Target, from Roseobacter DNA polymerase III subunit gamma/tau: MKFSTQEVMAVPIQQAFDLLTEFSELEQAARRRGAQIQRLDALDGPAVGMQWMAVFVHRNRGRRVEVLLTELIAPHVIGVDFTSQGIKGQSRVELLALSPQRTRVMVSLEMRPGTLAARLLLQSLKIAKARLTERYKARVAQYLKELELKAEWQRPGED

Starting minibinder, 64 residues: MDEDLEELLEAYFEYYMDFFDAELEKLDPDSEEYKKKKKEKDEFHDLFYLIMAFLNRYLFPDDQ

The two are predicted to dock like this:
Amino acid sequence: MKFSTQEVMAVPIQQAFDLLTEFSELEQAARRRGAQIQRLDALDGPAVGMQWMAVFVHRNRGRRVEVLLTELIAPHVIGVDFTSQGIKGQSRVELLALSPQRTRVMVSLEMRPGTLAARLLLQSLKIAKARLTERYKARVAQYLKELELKAEWQRPGED
Amino acid sequence: MDEDLEELLEAYFEYYMDFFDAELEKLDPDSEEYKKKKKEKDEFHDLFYLIMAFLNRYLFPDDQ
């Protein structure tokens, strides 16, 4: 099952990349939304091999997702692998400079089942794929707009 | 979560849970087939709630 979308950020490509790789900010954003996030590596900055354990608690049950940073090619590519209970997937962000002040951001997510249970779940989600795709696009666009606004606030008065 | 989407996903969940329960009723509780089917049911149950938690918190956090 695959989702993809693209947006344009009104920022230079290196700034877009830096915003999208502020992993400590992403960790805090996930924690504010109820995820328990733990680093599984000892790396000191954005680097391939960064690894997280995310636990999502729902109805008194914790569910684990492991995330591994697999690609970090500044300023163009960010890639992660993730696994949870028989689902394996990848998410990838690709950046393209449209102009010195405009960046195209292409985001994709793919999930594959490794168990019967995961296959049945993904088949159930497939029936709702159109609605899930619309929400995926909306959430990505909203997040990228928030980052774009953060960039503008950090540079007041600059034209 | 939008109410129509939640009802749809819950209907599929109930369908598969009923399927698993019907299959388990045909099996000897001490058999290896029963243990395997029970594990598949439990895995499906856990995955469904993981996905519902994710959808409600991250994809549809304040659906109006």
């Amino acid at each position: 099952m695959k989702f993809s979308t693209q947006e344009v950020m009104a920022v230079p490509i290196q700034q877009a990349f830096d915003l999208l790789t502020e992993f400590s900010e992403l960790e805090q954003a996930a924690r504010r939304r109820g995820a328990q996030i733990q680093r599984l590596d000892a790396l000191d900055g954005p680097a391939v091999g960064m690894q997280w354990m995310a636990v999502f608690v729902h109805r008194n049950r914790g569910r684990r997702v492991e995330v591994l940073l697999t690609e970090l090619i500044a300023p163009h590519v960010i890639g992660v692998d993730f696994t949870s209970q028989g689902i394996k997937g990848q998410s990838r962000v690709e950046l393209l400079a449209l102009s010195p002040q405009r960046t195209r951001v292409m985001v994709s997510l793919e999930m594959r089942p490794g168990t019967l249970a995961a296959r049945l779940l993904l088949q159930s989600l497939k029936i709702a794929k159109a609605r899930l795709t619309e929400r995926y696009k909306a959430r990505v666009a909203q997040y990228l707009k928030e980052l774009e606004l953060k960039a503008e606030w950090q540079r007041p008065g600059e034209d | 979560m939008d109410e129509d989407l939640e009802e749809l996903l819950e209907a599929y969940f109930e369908y598969y849970m009923d399927f698993f329960d019907a299959e388990l009723e045909k099996l000897d509780p001490d058999s290896e087939e029963y243990k395997k089917k029970k594990k598949e049911k439990d895995e499906f149950h856990d995955l469904f709630y993981l996905i519902m938690a994710f959808l409600n918190r991250y994809l549809f956090p304040d659906d109006q």

The site on the target had a largely hydrophobic helical stretch from Leu116 to Ile127, with Gln85, Gly86 and Thr115 in nearby loops. Arginines flanked it: Arg59, Arg61 and Arg63 in a loop with His58, and Arg33, Arg131, Arg135 and Arg139 on helices. The binder met it with two helices, mainly the second. All structures and outcomes here were computed from predictions of the interface, not measured.

## Mutant 1

Ala53→Gly removed a methyl group in the binder's second helix that rested on target His58. The mutant ranked about the same, and the parent stayed. Glycine only grazed His58, suggesting that this contact mattered little.

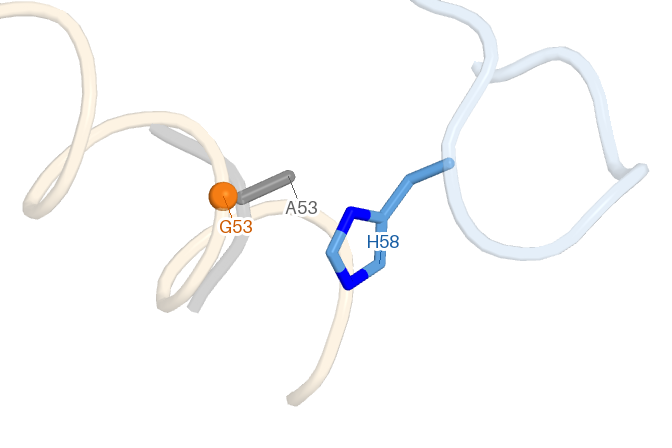
Ala53→Gly beside target His58, with the old side chain in gray, the new in orange and target residues in blue. In every panel, a dashed line is a polar contact in that particular model; some don't hold up in repeat predictions, and the text doesn't count them.

## Mutant 2

Asp2→Pro replaced a residue near the binder's N-terminus that formed a salt bridge with target Arg131. Predicted affinity was higher, and this became the parent. Proline hardly reached Arg131, but binder Asp4 took over the bridge, and the backbone of binder Arg57 gained a hydrogen bond to target Arg33. Proline may have steadied the start of the first helix.

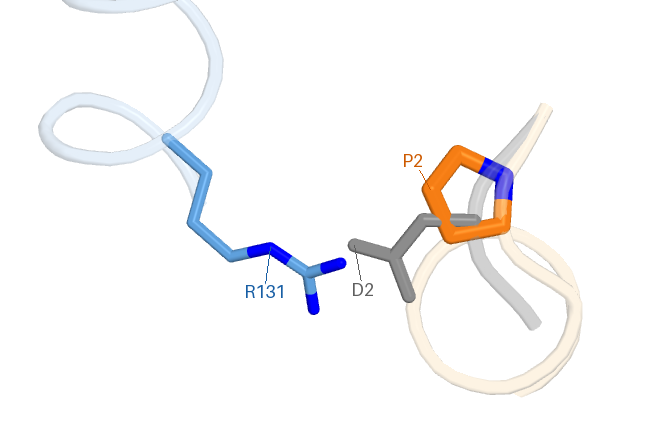
Asp2→Pro beside target Arg131.

## Mutant 3

Leu9→Val, Leu47→Phe and Phe48→Val changed both helices. Binder Leu47 had nestled among target Gln85, Ile87, Ala117, Ala118 and Leu121, while the other two only brushed the target. The mutant ranked far worse and could not be placed reliably. Phenylalanine may have crowded that pocket, and valine suits helices poorly, but the effects were not separated.

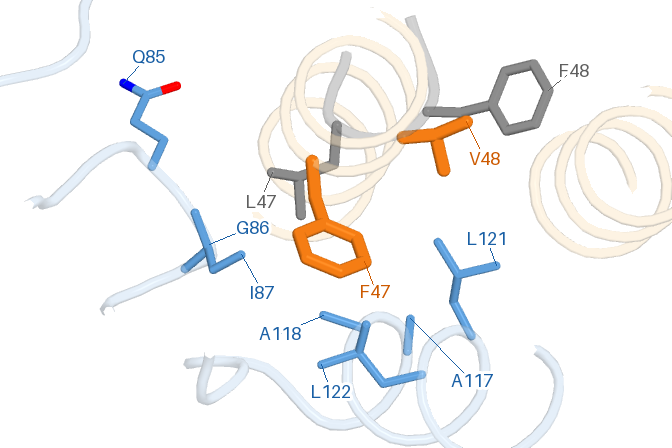
Leu47→Phe and Phe48→Val near target Gln85, Ile87, Ala117, Ala118 and Leu121.

## Mutant 4

Asp46→Glu, Leu50→Glu and Arg57→Glu all lay in the second helix. Asp46 had paired with target Arg61 and Arg63, Leu50 had touched target Phe56 and Arg63, and Arg57 had hydrogen-bonded to target Arg33 and Val57.

The set was predicted to diminish binding. Glu50 bridged to target Arg63 and Glu57 bonded to target His58, but position 46 lost its salt bridges and binder Tyr49 lost its hold on that loop. Extra negative charge apparently could not replace the original fit.

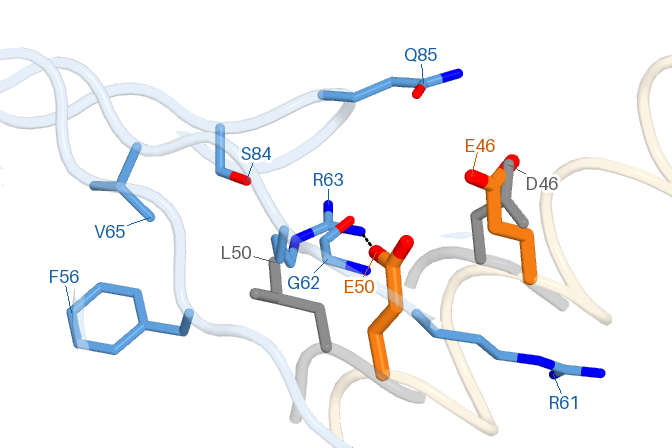
Leu50→Glu and Asp46→Glu near target Phe56, Arg61, Arg63 and Gln85.

## Mutant 5

Tyr49→Asp removed a ring lying against target His58 and Arg59, and Phe60→His changed a tail residue resting on target Arg135. Predicted affinity was lower. Asp49 formed salt bridges with target Arg59 and Arg63, while His60 found no lasting partner. Lost aromatic packing at either position may have outweighed the new charge pairs.

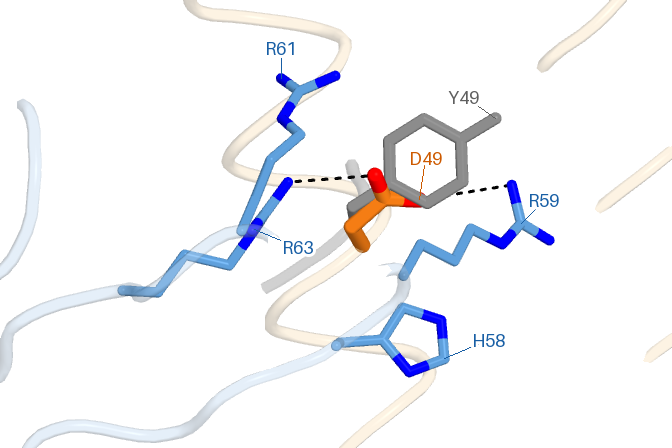
Tyr49→Asp among target His58, Arg59, Arg61 and Arg63.

## Mutant 6

Glu43→Asp shortened a second-helix side chain that skimmed target Thr115 and Ala117, and Phe60→Leu replaced the ring on target Arg135. The pair ranked far worse. No dependable binding arrangement emerged, so contacts could not explain the drop.

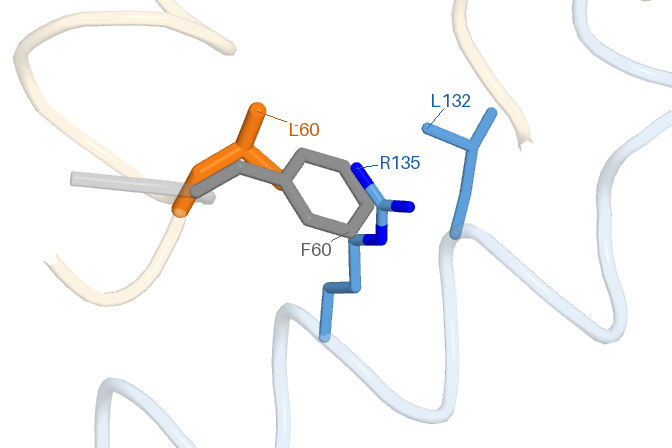
Phe60→Leu near target Leu132 and Arg135.

## Mutant 7

Glu43→Asp, next to target Thr115 and Ala117, came this time with Phe60→Glu, facing target Arg135. Predicted affinity was much lower. Glu60 made a salt bridge with Arg135, but binder Asp4 lost its own with target Arg131, and binder Leu59 lost its backbone bond to Arg135. Either the shorter acid or the missing ring could have been responsible.

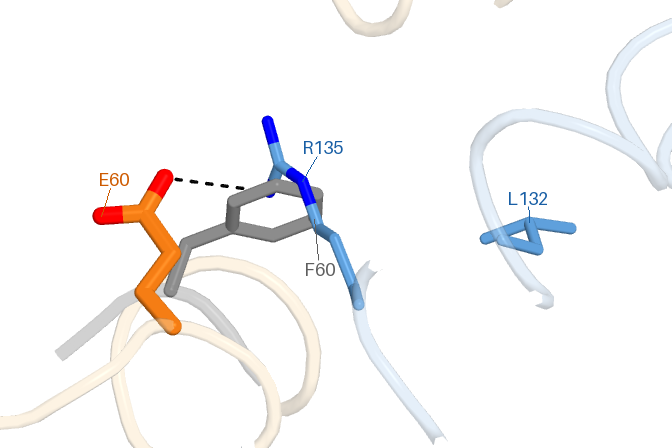
Phe60→Glu near target Leu132 and Arg135.

## Mutant 8

Leu59→Glu altered the end of the second helix, where leucine lay against target Arg135 and bonded to it through the backbone. This mutation alone was predicted to diminish binding greatly, leaving the binder's placement uncertain. The position probably needed nonpolar bulk, which can pack along an arginine's carbon chain.

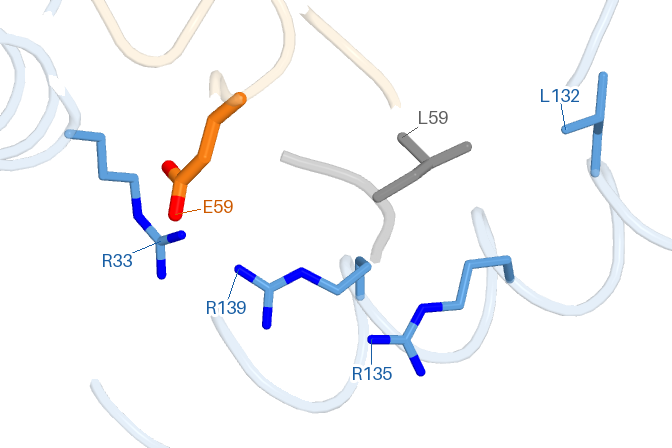
Leu59→Glu, overlaid on the parent's pose, near target Arg33, Leu132, Arg135 and Arg139.

## Mutant 9

Glu40→Lys reversed the charge of a second-helix residue touching target Leu116. It ranked far worse, with no trustworthy model of the complex. Positive charge may have been unwelcome at this arginine-rich site, though the leucine contact did not explain it.

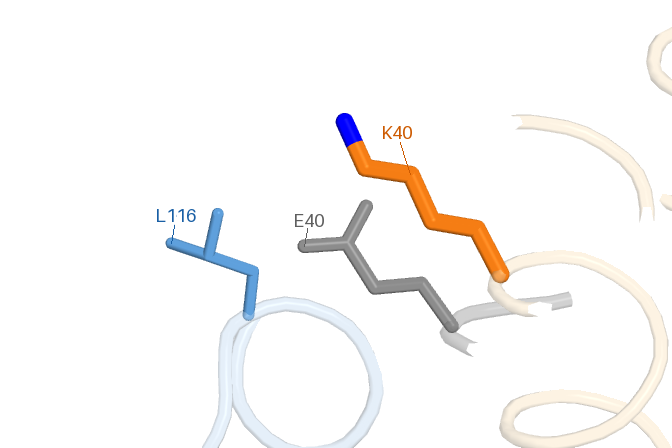
Glu40→Lys beside target Leu116.

## Mutant 10

Tyr16→Phe removed the hydroxyl from a first-helix ring on target Leu120. With it came Glu43→Asp, near target Thr115 and Ala117, and Phe60→Leu, at target Arg135. Predicted affinity was much lower, and the binding mode was unresolved. The latter pair had already fared as badly in mutant 6, so this said little about the hydroxyl.

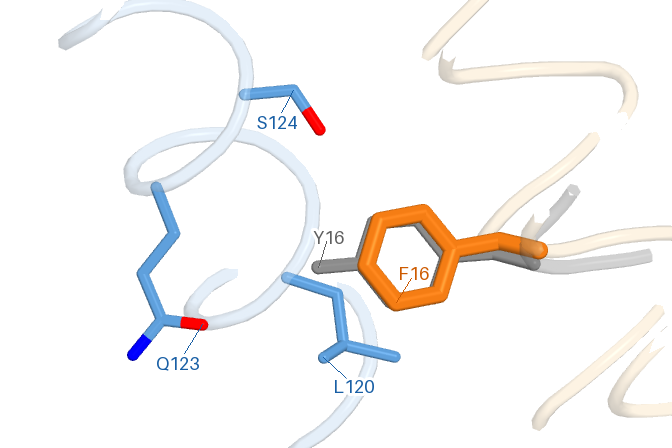
Tyr16→Phe near target Leu120, Gln123 and Ser124.

## Mutant 11

Tyr12→Gln replaced a first-helix ring lying on target Ser124 and Ile127, alongside Ala53→Gly at target His58. The mutant ranked better, and both mutations were carried forward. Gln12 kept the same partners, Gly53 scarcely met His58, and binder Tyr16 gained a hydrogen bond to target Gln123. Since Ala53→Gly had been neutral in the starting design, glutamine was the likelier contributor, perhaps by giving Tyr16 room.

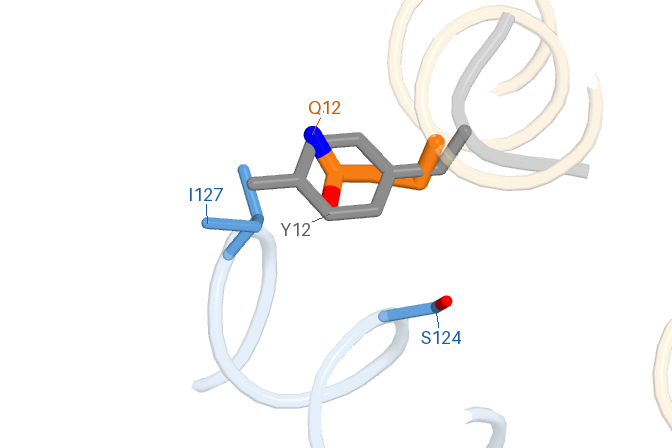
Tyr12→Gln beside target Ser124 and Ile127.

## Mutant 12

Glu40→Gln, Leu50→Met and Tyr58→Ile spanned the second helix. Glu40 had touched target Leu116, Leu50 target Arg63, and Tyr58 target Arg33 and Phe56. Together they were predicted to boost binding, giving a new parent.

Gln40 stayed on target Leu116, Met50 reached target Val65 as well as Arg63, and Ile58 kept target Phe56. Binder Glu6 and Glu10 gained salt bridges to target Arg59, which binder Tyr49 released, while binder Asp46 lost its bridge to target Arg61. Methionine's longer reach may have helped, but no mutation was tested alone.

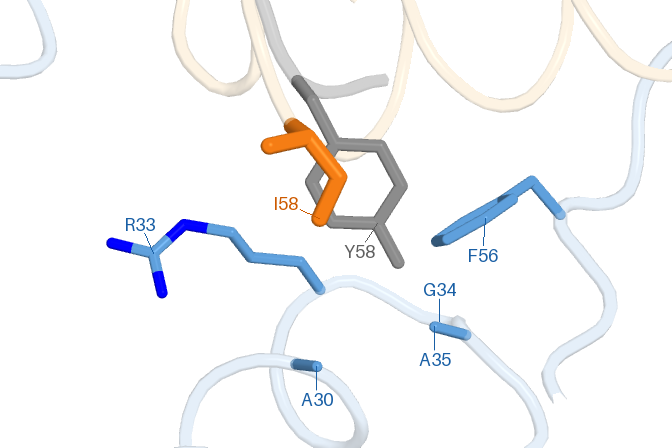
Tyr58→Ile near target Arg33, Gly34 and Phe56.

## Mutant 13

Phe19→Trp and Asp63→Tyr changed residues without stable target contacts, and Ile58→Tyr restored the ring where isoleucine touched target Phe56. Predicted affinity was essentially unchanged, and the parent stayed. Trp19 reached target Leu116, Tyr58 engaged target Arg33, and Tyr63 remained free. The salt bridges to target Arg59 disappeared, so gains and losses may have cancelled.

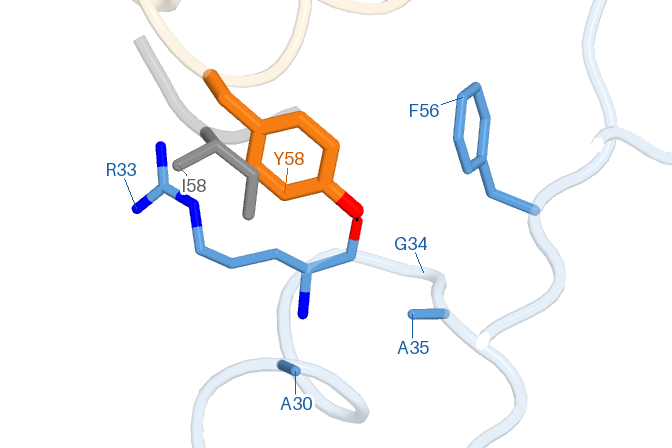
Ile58→Tyr near target Arg33, Gly34 and Phe56.

## Mutant 14

Phe44→His, Tyr49→Phe and Met52→Ile altered the second helix. Phe44 had covered target Ala117, Leu120 and Leu121, Tyr49 had touched target His58 and Arg61, and Met52 had also met His58. The mutant ranked worse.

His44 kept its neighbors and bonded to the backbone of target Ala117, Phe49 lay on target His58 and Arg59, and Ile52 lost contact. A polar ring on a hydrophobic patch was one plausible cost, and the missing methionine contact another.

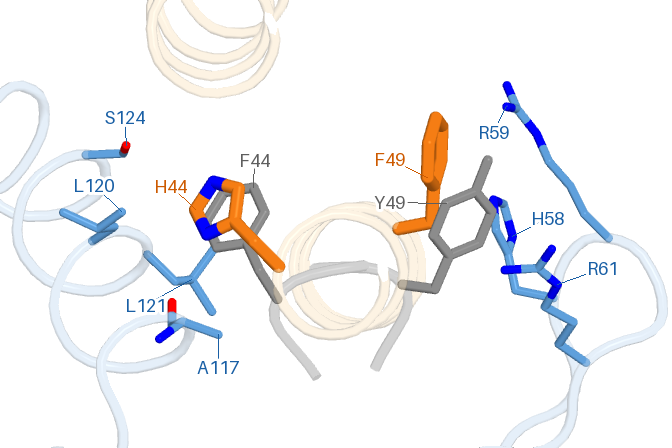
Phe44→His and Tyr49→Phe near target His58, Arg59, Arg61, Ala117, Leu120 and Leu121.

## Mutant 15

Phe19→Trp alone enlarged a first-helix residue with no consistent target partner. It ranked level with the parent and was not kept. Tryptophan reached target Leu116 and Leu120, while binder Leu47 traded target Leu121 for Ala117. Added contact here apparently brought no net benefit.

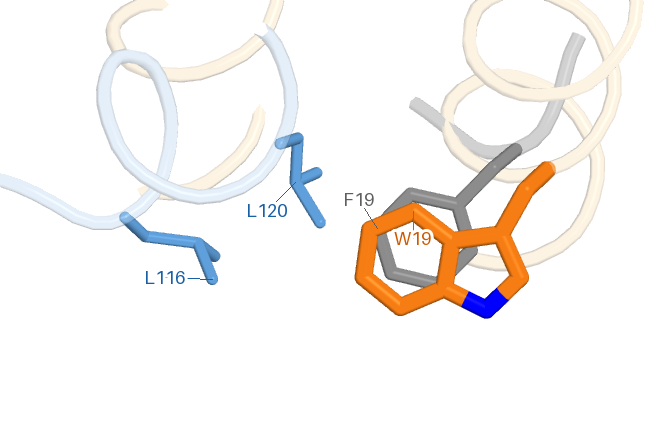
Phe19→Trp beside target Leu116 and Leu120.

## Mutant 16

Glu43→Asn changed a residue that in this parent lay against target Gln85, Thr115 and Ala117, hydrogen-bonding to Thr115 and the backbone of target Gly86. Predicted affinity was lower. Asparagine lost those bonds and only brushed Gln85 and Ala117, probably because it was too short. That would also fit the poor showing of mutants with Asp43, which kept the charge, though they all carried other mutations.

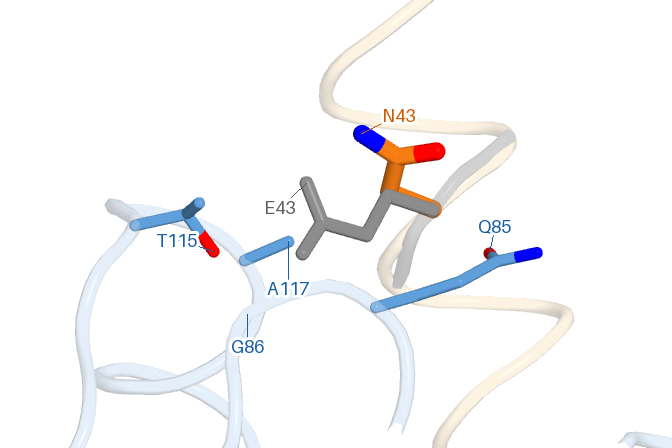
Glu43→Asn among target Gln85, Gly86, Thr115 and Ala117.

## Mutant 17

Glu10→Ala, Gln40→Leu and Arg57→Met replaced polar side chains with nonpolar ones. Glu10 had paired with target Arg59, Gln40 had touched target Leu116, and Arg57 had met target Gly34 and the backbone of target Val57. The mutant ranked worse.

Leu40 spread over target Leu116, Ala117 and Leu120, and Met57 lay on target Arg33 and Phe56. However, neither Ala10 nor binder Glu6 now bridged to target Arg59, a loss that may have outweighed the added packing.

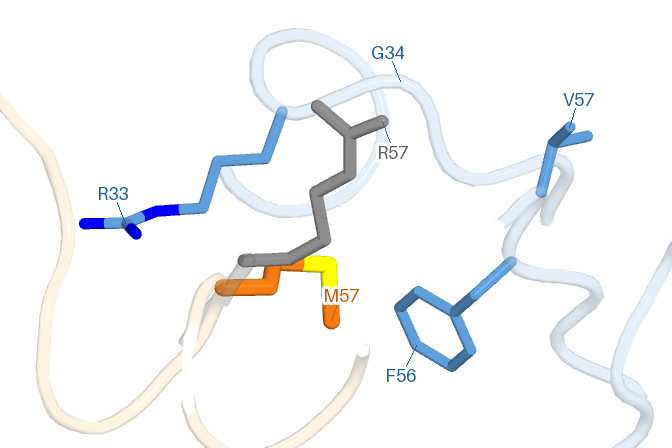
Arg57→Met near target Arg33, Gly34, Phe56 and Val57.

## The best design and what the target favored

Mutant 12 was the best overall and ranked far better than the start. It carried Asp2→Pro, Tyr12→Gln, Glu40→Gln, Leu50→Met, Ala53→Gly and Tyr58→Ile.

Final sequence: MPEDLEELLEAQFEYYMDFFDAELEKLDPDSEEYKKKKKQKDEFHDLFYMIMGFLNRILFPDDQ

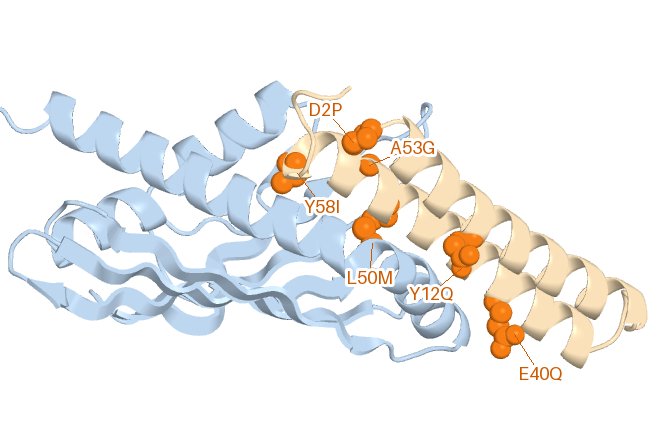
The final complex, with the target in pale blue, the binder in pale orange and side chains that differ from the start as orange spheres.

The predictions favored a hydrophobic center, with binder Phe44, Leu47, Phe48 and Ile51 around target Leu121, and nonpolar Leu59 and Phe60 against target Arg135. Beside that center, they favored glutamate at binder position 43, long enough to reach target Gly86 and Thr115. The best design also paired binder Asp4 with target Arg131 and binder Glu6 and Glu10 with target Arg59, and laid Tyr49 and Met50 along the target's His58 loop. Proline at binder position 2 helped, glutamine suited 12 and 40, and 19, 53 and 58 appeared tolerant of the swaps tried.

The clearest things to avoid were lysine at 40, asparagine at 43 and glutamate at 59, each tested alone. Combined mutants also argued, less directly, against aspartate at 43, extra bulk at 47 and replacing Phe44 or Phe60. Despite the target's many arginines, every mutant that traded a hydrophobic or aromatic contact for an acid had lower predicted affinity.